Designing a minibinder against a phage head-closure protein

The chemical problem at this site is that greasy side chains, charged groups and exposed backbone lie close together on a surface of strands and loops. A binder has to cover the hydrocarbon without stranding polar groups that it takes away from water. The target is a head-closure protein from an unclassified Caudoviricetes phage, possibly just one domain of it.

Target sequence: MAERGKRTIFTDSCPAKTQEAIALEADILPGMLVELANVGGTIGFRKSTQAATVFGAQLLVADYDFIQAGTVDDVWTQNQTMIARQVRPDDYVNVRVNTGNNITLRGTGLSSNTGGEFKIAVTDGTEQIKLIADEVINVTADGLVRARGI

Starting binder, 91 residues: DSSSDYAKENETYALAYYYNIKSNLNALKKYPKDSDEYKAIKRYINKNAERIYSYVKEDKELRKAFYKLIIKLFKKYGVEIDKEILKKFKQ

Predicted starting complex, target first:
Amino acid sequence: MAERGKRTIFTDSCPAKTQEAIALEADILPGMLVELANVGGTIGFRKSTQAATVFGAQLLVADYDFIQAGTVDDVWTQNQTMIARQVRPDDYVNVRVNTGNNITLRGTGLSSNTGGEFKIAVTDGTEQIKLIADEVINVTADGLVRARGI
Amino acid sequence: DSSSDYAKENETYALAYYYNIKSNLNALKKYPKDSDEYKAIKRYINKNAERIYSYVKEDKELRKAFYKLIIKLFKKYGVEIDKEILKKFKQ
């Protein structure tokens, strides 16, 4: 039997309600940070372009297509409805973290980075810590990291 | 060795909230004190300071260390911490 990876994005018993919008891009994976945008008159989700220095923006993470039996590794179909949820303080969530981040301690802060993914946060006061990593993992390939809203 | 791991984890989690507070104290500079944004960020900062206490409350040495860190941090940014949170750390 193959060993299971993470199968869900939102692991809290009472997560925020789903928000639905068109997937504006072809490569949105479950666990990515997303944002609403208006592109050519179409309102939908794109991978977040939010810099780590931006404060106060809603923390929306793409869910997986549990309605059509999709997996956490299936991209959303571009131009079709996708789902995301807000991550509130203390919500548990599995998120995409850029390759090259070696998380050596549970409790490591995460900030937004490129491609709708997260990185280990800089701790000098210039970056908004969005999540806390809840596992030790060296991110050497595309995958999910267990985290919690802060 | 597993109890040592728990103490280190509690410290690491408490530090994440501490660094989050530092970033949000820095962000407060952008807003007038009577603005809704300032009030909301200040509430968030105080909530997270209380969360630090929850990780360190059973470890007297960690509690004392974070008390010193928090006092110094808030003083540096000229922001008053909720007095009730400070009282918890001093006990």
């Amino acid at each position: 039997m193959a060993e299971r990876g993470k199968r869900t994005i939102f692991t809290d018993s009472c997560p925020a309600k789903t928000q639905e919008a068109i997937a504006l891009e072809a490569d949105i994976l479950p666990g990515m940070l997303v944002e609403l945008a208006n592109v050519g008159g179409t309102i939908g989700f794109r991978k977040s372009t939010q810099a780590a220095t931006v404060f106060g923006a809603q923390l929306l993470v793409a869910d997986y297509d549990f309605i059509q039996a999709g997996t956490v590794d299936d991209v959303w179909t571009q131009n079709q409805t996708m789902i995301a949820r807000q991550v509130r303080p203390d919500d548990y969530v599995n998120v995409r973290v850029n390759t090259g981040n070696n998380i050596t301690l549970r409790g490591t802060g995460l900030s937004s980075n490129t491609g709708g993914e997260f990185k280990i946060a800089v701790t000098d006061g210039t970056e908004q810590i969005k999540l806390i990593a809840d596992e030790v993992i060296n991110v050497t390939a595309d995958g999910l990291v267990r985290a919690r809203g802060i | 060795d597993s109890s040592s791991d728990y103490a280190k984890e509690n410290e690491t989690y408490a530090l994440a909230y501490y660094y989050n507070i530092k970033s949000n104290l820095n962000a407060l500079k952008k807003y007038p004190k009577d603005s809704d944004e300032y009030k909301a960020i200040k509430r968030y900062i105080n909530k997270n300071a209380e969360r630090i206490y929850s990780y360190v409350k059973e470890d007297k040495e960690l509690r004392k260390a974070f008390y010193k860190l928090i006092i110094k941090l808030f003083k540096k940014y000229g922001v008053e911490i909720d007095k009730e949170i400070l009282k918890k750390f001093k006990q």

All structures and binding outcomes here come from computer prediction, and none is measured.

The binder starts with its first helix lying across the target, from Leu105 and Arg106 past Ile132 to the loop around Gly125. Its second helix sits near the target's Asp90, Arg148 and Ile150. Each trial makes substitutions in the reference, meaning the best design so far.

Trial 1. Ala16 to Asp and Asn24 to Trp. Both are in the first helix, where Ala16 rests on the target's Ile132 and Asn24 grazes Phe55 and Gln128. The variant's predicted affinity is far lower than that of the reference, which stays. No reliable binding pose emerges. Burying a carboxylate against isoleucine is a plausible cause, though the bulky tryptophan could also contribute.

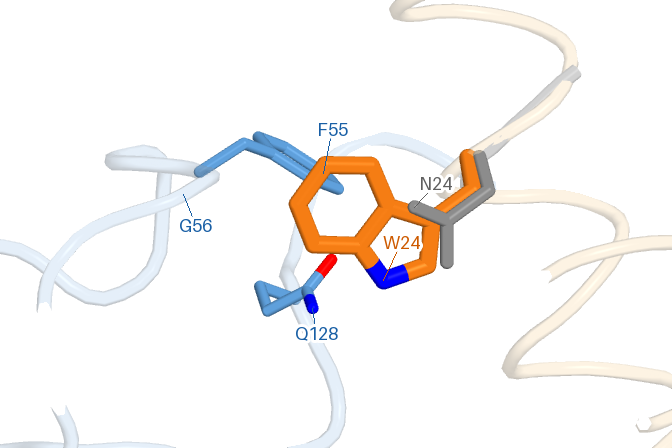
Asn24 to Trp, laid onto the earlier design's pose near Phe55, Gly56 and Gln128, with the old side chain gray, the new one orange and target residues blue. In every panel, a dashed line is a polar contact in that particular model; a bond that most other predictions lack is treated as absent in the text.

Trial 2. Thr12 to Ser, Leu15 to Lys and Asn24 to His. Thr12 lies against the target's Leu105 and Gly107, Leu15 has no lasting contact, and Asn24 only skims the surface. With these substitutions, the binder's modelled hold tightens, and this becomes the reference. Ser12 stays on Leu105 and hydrogen-bonds to the Arg106 backbone, His24 leans on Gln128, and Lys15 makes no steady contact. Shedding threonine's methyl may let the hydroxyl reach the backbone, but the histidine could matter too.

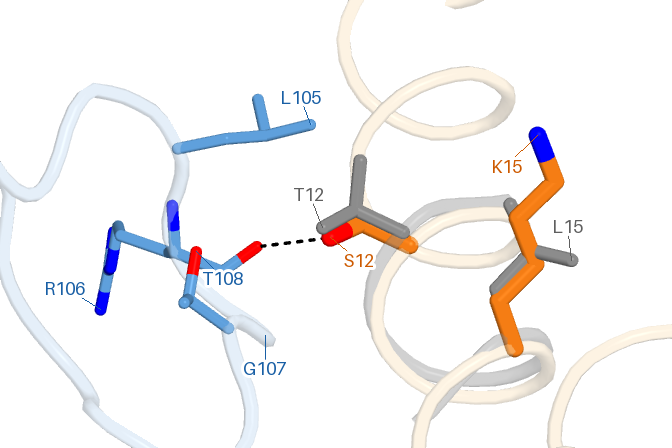
Thr12 to Ser and Leu15 to Lys, with target residues Leu105 through Thr108.

Trial 3. Ser12 to Thr and His24 to Gln. The serine bonds to the target's Arg106 backbone, and the histidine contacts Gln128. Here's what the pair does in the prediction: it lowers affinity, so it is dropped. Thr12 returns to packing without the hydrogen bond, and Gln24 finds no stable partner. Both new contacts from the previous trial vanish together, leaving their separate worth unknown.

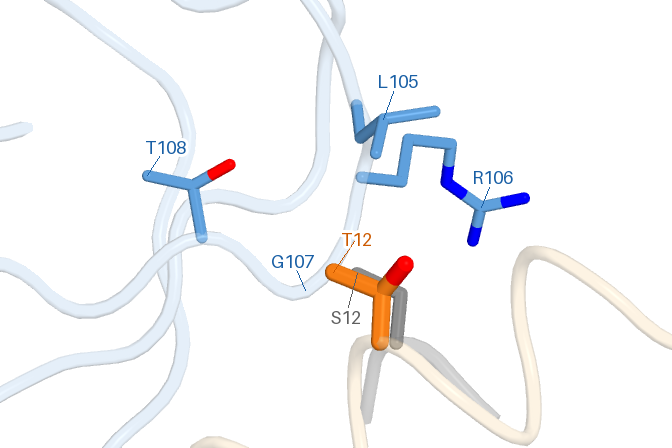
Ser12 to Thr beside the target's Leu105, Arg106, Gly107 and Thr108.

Trial 4. Ser12 to Gln, Lys22 to Thr and Ser23 to Arg. Ser12 bonds to the target's Arg106 backbone, Lys22 touches Asp124 and Gly125, and Ser23 bonds to the Glu127 backbone. Computed affinity comes out about the same, and the reference stands. Gln12 only packs and Thr22 loses contact, while Arg23 keeps the Glu127 bond and reaches Gln128. The binder's Glu9 and Tyr19 gain backbone hydrogen bonds as Tyr17 and Asn20 lose their bonds, so gains and losses may cancel.

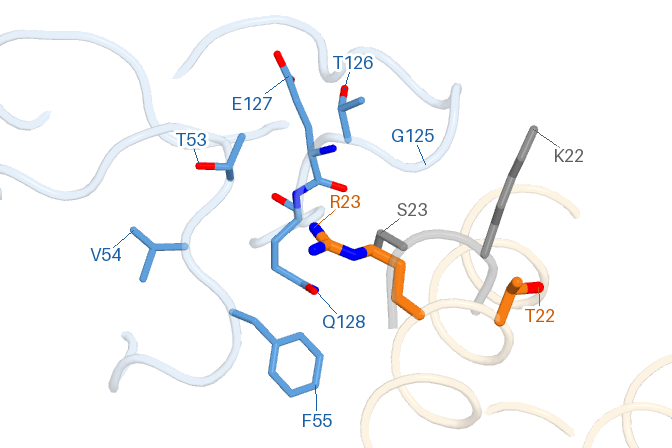
Ser23 to Arg and Lys22 to Thr, near target residues including Phe55, Gly125, Glu127 and Gln128.

Trial 5. Tyr31 to Phe and Ile41 to Val. These sit in a loop and the second helix respectively, and neither touches the target consistently. The predicted hold is essentially unchanged, and neither substitution is kept. The new side chains also stay off the target, as one would expect of small trims outside the interface.

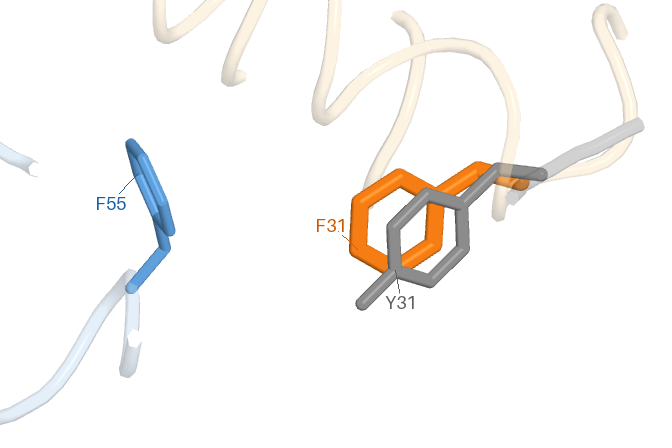
Tyr31 to Phe, shown with the target's Phe55.

Trial 6. Tyr13 to Ser and Ala27 to Pro. Tyr13 spreads over the target's Arg106, Gly107, Ile132 and Arg148 and hydrogen-bonds to Asp134, while Ala27 touches Phe55. Together the substitutions lower modelled affinity and are discarded. Ser13 bonds to Arg148 but cannot replace the ring's packing. Pro27 still meets Phe55, yet the neighbouring Asn26 loses its bond to the target's Gly125 backbone, perhaps because proline distorts the helix.

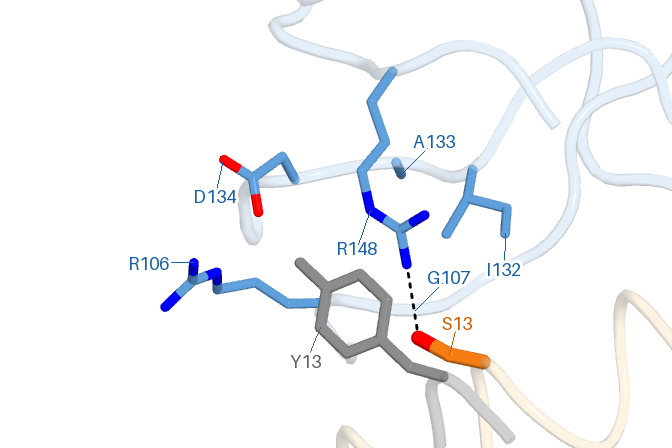
Tyr13 to Ser, with target residues including Arg106, Ile132, Asp134 and Arg148.

Trial 7. Glu9 to Lys, Tyr17 to Phe and Tyr44 to Trp. Glu9 forms a salt bridge with the target's Arg106. Tyr17 covers Ile132 and Ile150 and bonds to Arg148, and Tyr44 bonds to the Ile150 backbone. This variant's predicted affinity falls below that of the reference, which is retained. Lys9 puts positive charge beside Arg106, Phe17 keeps only Ile150, and Trp44 just brushes Gln128. Charge repulsion is a likely cost, alongside the lost hydrogen bonds and packing.

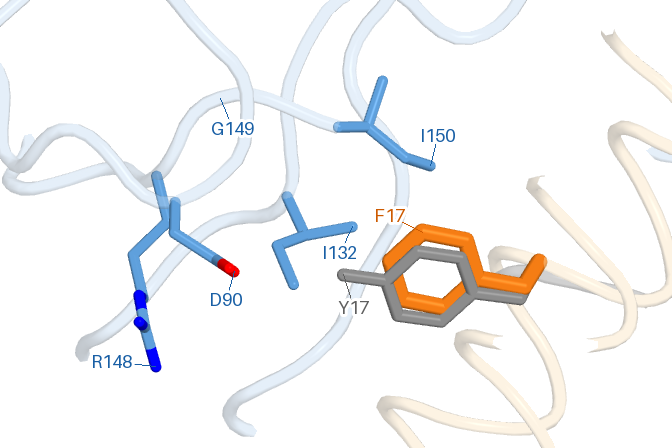
Tyr17 to Phe near the target's Asp90, Ile132, Arg148, Gly149 and Ile150.

Trial 8. Ala16 to Thr and Asn48 to Tyr. Ala16 sits on the target's Ile132, and Asn48, in the second helix, hardly reaches Ile150. With this pair, the computed hold tightens, making it the new reference. Thr16 hydrogen-bonds to the backbone of Gly107 and Gly109 and packs against Ile129 and Ile132, while Tyr48 covers Ile150. Threonine seems suited to this mixed pocket, offering a hydroxyl for the backbone and a methyl for the isoleucines, though Tyr48 may share the credit. The gain comes despite the binder's Tyr17, Tyr44 and Tyr55 losing hydrogen bonds.

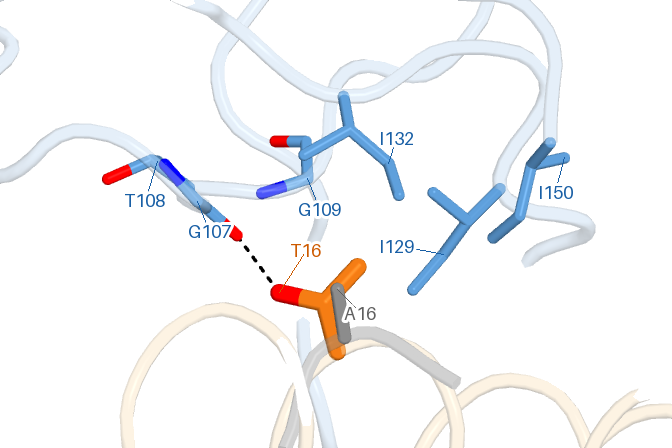
Ala16 to Thr among target residues including Gly107, Gly109, Ile129 and Ile132.

Trial 9. Ser12 to His, Tyr17 to Val and Asn20 to Ile. Ser12 and Asn20 bond to the target's backbone at Arg106 and Ile129 respectively, and Tyr17 spans Ile132 and Ile150. The effect is a large drop in predicted affinity, and the reference stays. His12 finds a hydrogen bond to Thr108, but Val17 scarcely reaches Ile132, and Ile20 packs without bonding. The binder's Thr16 also loses its Gly109 bond. The new contacts probably cannot repay the missing ring and backbone bonds.

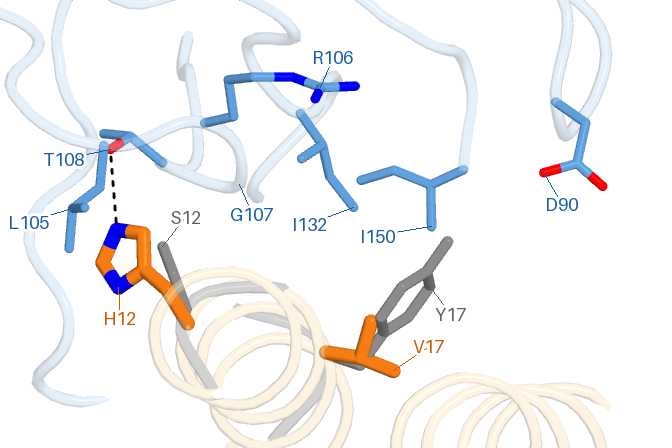
Ser12 to His and Tyr17 to Val, with target residues including Thr108, Ile132 and Ile150.

Trial 10. Tyr13 to Phe, Thr16 to Ile and Ser23 to Asp. The old side chains all carry hydroxyls, and these residues bond respectively to the target's Asp134, the Gly107 and Gly109 backbone, and the Glu127 backbone. Modelled affinity is much lower than the reference's, so the variant is set aside. Phe13 and Ile16 pack much as before, Asp23 shifts onto Phe55, and none hydrogen-bonds. Filling the space is apparently insufficient when polar partners go unpaired.

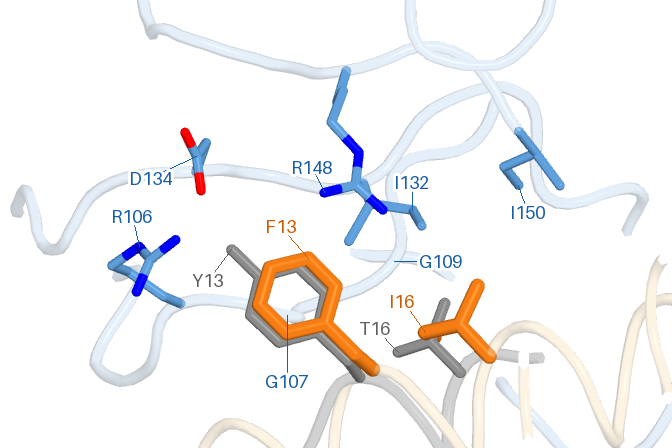
Thr16 to Ile and Tyr13 to Phe, with target residues including Gly107, Gly109, Ile132 and Asp134.

Trial 11. Thr16 to Lys, Tyr17 to Leu and Lys22 to Leu. Thr16 fills the pocket by the target's Gly107 and Gly109, Tyr17 covers Ile132 and Ile150, and Lys22 touches Gly125. The predicted hold loosens sharply, and nothing carries forward. Lys16 keeps the Gly107 bond but not Gly109, Leu17 gives up Ile132, and Leu22 stays on Gly125. The binder's Ser12 and Tyr13 also lose contacts with Arg106, suggesting that the long, charged lysine may displace the helix.

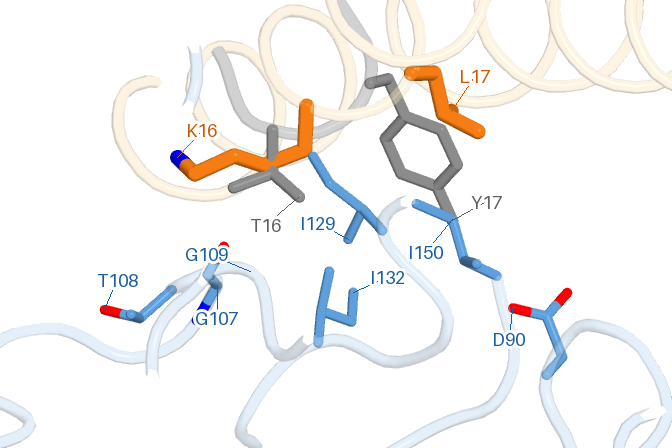
Thr16 to Lys and Tyr17 to Leu, near target residues including Gly107, Ile129, Ile132 and Ile150.

Trial 12. Glu9 to Asp and Tyr48 to Met. Glu9 pairs with the target's Arg106, and Tyr48 lies on Ile150. These substitutions leave computed affinity about level, so the reference is kept. Asp9 preserves the salt bridge, suggesting that either acid serves. Met48 loses contact, but the binder's Tyr44 takes up packing and backbone bonding at Ile150, which may compensate.

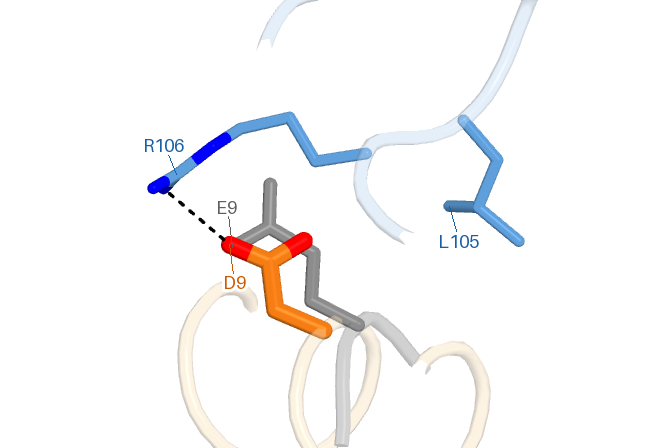
Glu9 to Asp beside the target's Leu105 and Arg106.

Trial 13. Ser12 to Leu, Tyr13 to Asp and Asn20 to Val. The old residues combine packing with hydrogen bonds to the target's Arg106 backbone, Asp134 and Ile129 backbone respectively. The variant's expected affinity is far below the reference's, and it is dropped. There is no dependable pose to inspect. Leucine and valine side chains cannot hydrogen-bond, and Asp13 would replace a ring with negative charge near Asp134, so any of them could be responsible.

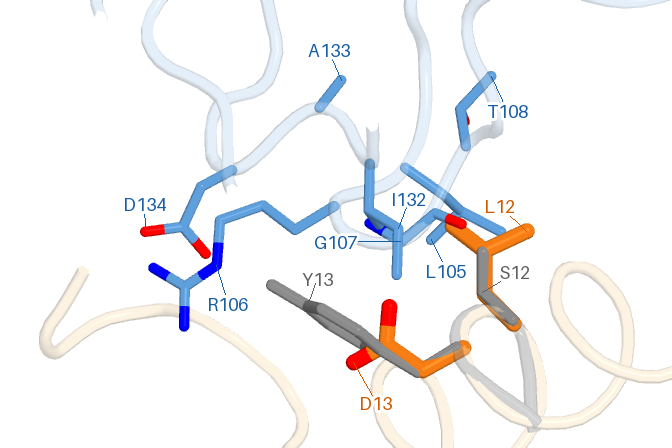
Tyr13 to Asp and Ser12 to Leu, laid onto the earlier design's pose near target residues including Leu105, Arg106 and Asp134.

Trial 14. Glu9 to Arg, Ser23 to Leu and Tyr48 to Trp. Glu9 bridges to the target's Arg106, Ser23 bonds to the Glu127 backbone, and Tyr48 covers Ile150. With these changes, the modelled hold loosens, and the reference remains. Arg9 sits close to the positive Arg106 and Arg148, Leu23 trades its bond for contact with Phe55, and Trp48 bonds to the Ile150 backbone. The binder's Thr16 and Asn20 each lose a backbone bond. As with Lys9, repulsion is a reasonable suspect.

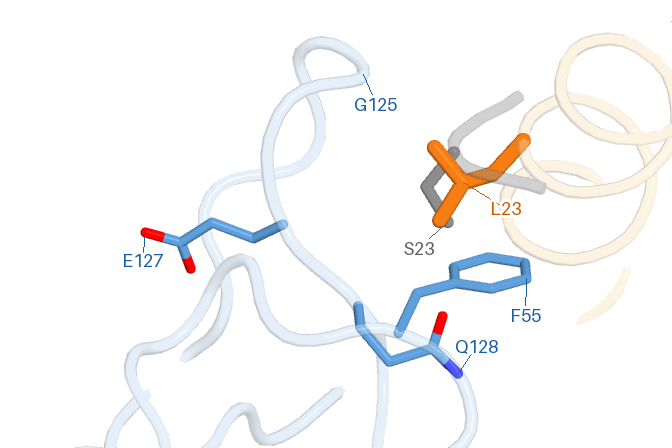
Ser23 to Leu near the target's Phe55, Gly125, Glu127 and Gln128.

Trial 15. Tyr19 to Ile, Asn20 to Ala and Ser23 to Gly. Tyr19 rests on the target's Thr123, while Asn20 and Ser23 bond to the backbone at Ile129 and Glu127. The combination lowers predicted affinity and is not adopted. Ile19 keeps Thr123 and adds Ile129, but Ala20 and Gly23 make only glancing contact, and the binder's Asn26 lets go of Gly125. This end of the helix probably suffers from losing its polar attachments to the loop.

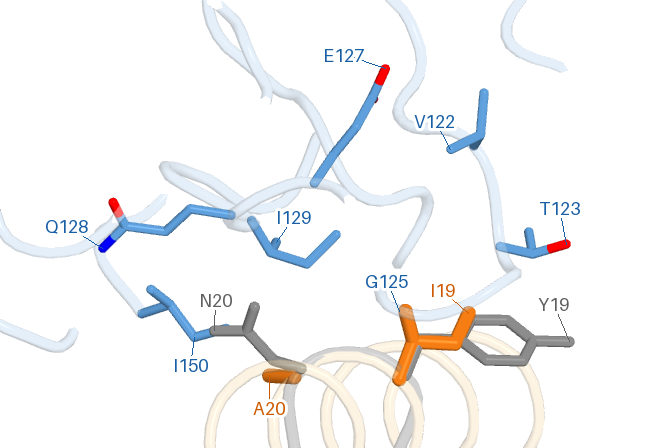
Tyr19 to Ile and Asn20 to Ala, with target residues including Thr123, Ile129 and Ile150.

Trial 16. Tyr19 to Phe and Tyr55 to Pro. The binder's Tyr19 lies on the target's Thr123, and its Tyr55 only grazes Arg148. Computed affinity roughly matches that of the reference, which stays. Phe19 keeps the Thr123 contact, so the hydroxyl looks dispensable. Pro55 is out of contact, but its predecessor had little to lose.

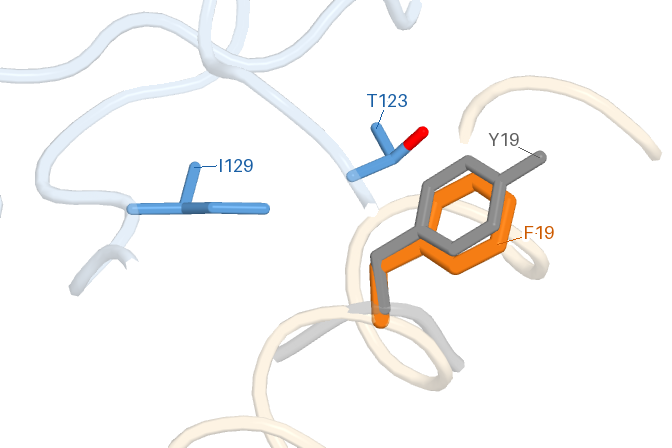
Tyr19 to Phe beside the target's Thr123 and Ile129.

Trial 17. Ser12 to Gly and Tyr48 to Asn. Ser12 touches the target's Leu105 and Gly107 and bonds to the Arg106 backbone, while Tyr48 covers Ile150. The predicted hold loosens, so the reference is unchanged. Both new residues barely reach the target, though the binder's Tyr44 regains its Ile150 backbone bond. Lost contact at either position could explain this, and glycine may also destabilize the helix.

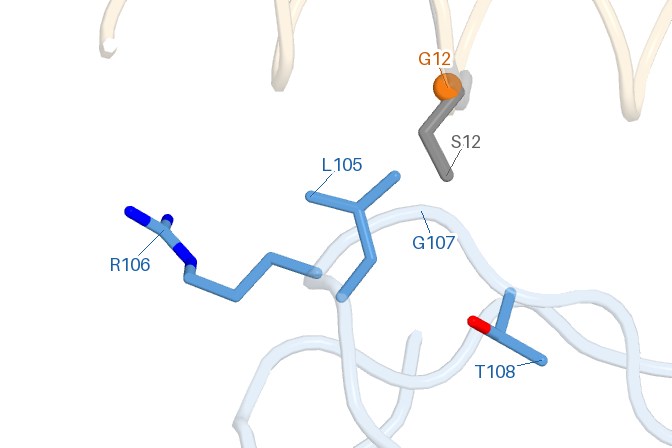
Ser12 to Gly, with target residues Leu105 through Thr108.

The best design overall comes from trial 8 and carries Thr12 to Ser, Leu15 to Lys, Ala16 to Thr, Asn24 to His and Asn48 to Tyr. It is predicted to bind more tightly than the start, with a confidently modelled interface in which His24 now rests on the target's Phe55.

Final sequence: DSSSDYAKENESYAKTYYYNIKSHLNALKKYPKDSDEYKAIKRYINKYAERIYSYVKEDKELRKAFYKLIIKLFKKYGVEIDKEILKKFKQ

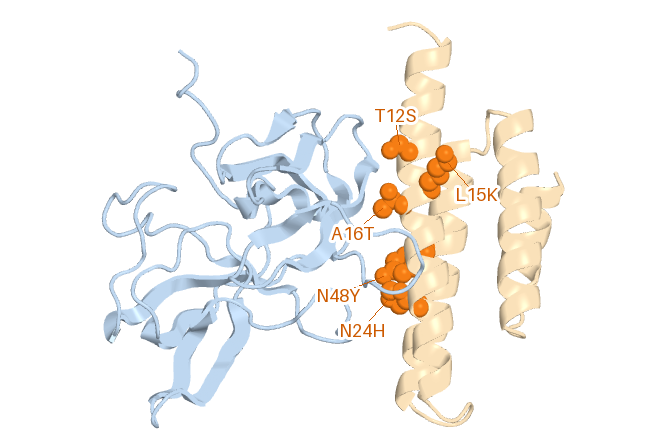
The whole final complex, with the target pale blue, the binder pale orange and side chains that differ from the start as orange spheres.

Because every trial combines substitutions, preferences at single positions are inferences. The predictions favor a first helix that pairs the target's exposed backbone with compact polar side chains: Ser12 for Arg106, Thr16 for Gly107 and Gly109, Asn20 for Ile129, and Ser23 and Asn26 for the loop at Glu127 and Gly125. They also favor an acid at binder position 9 facing Arg106, and tyrosines at 13 and 17 covering Ile132, with Tyr13 reaching Asp134. From the second helix, Tyr48 or Tyr44 can cover Ile150, and Arg51 pairs with Asp90. Binder positions 19, 31, 41 and 55 appear more tolerant.

The predictions argue against positive charge at position 9, charge of either sign at 16, smaller side chains at 13 or 17, and replacing the polar residues at 12, 16, 20 and 23 with hydrocarbon or glycine.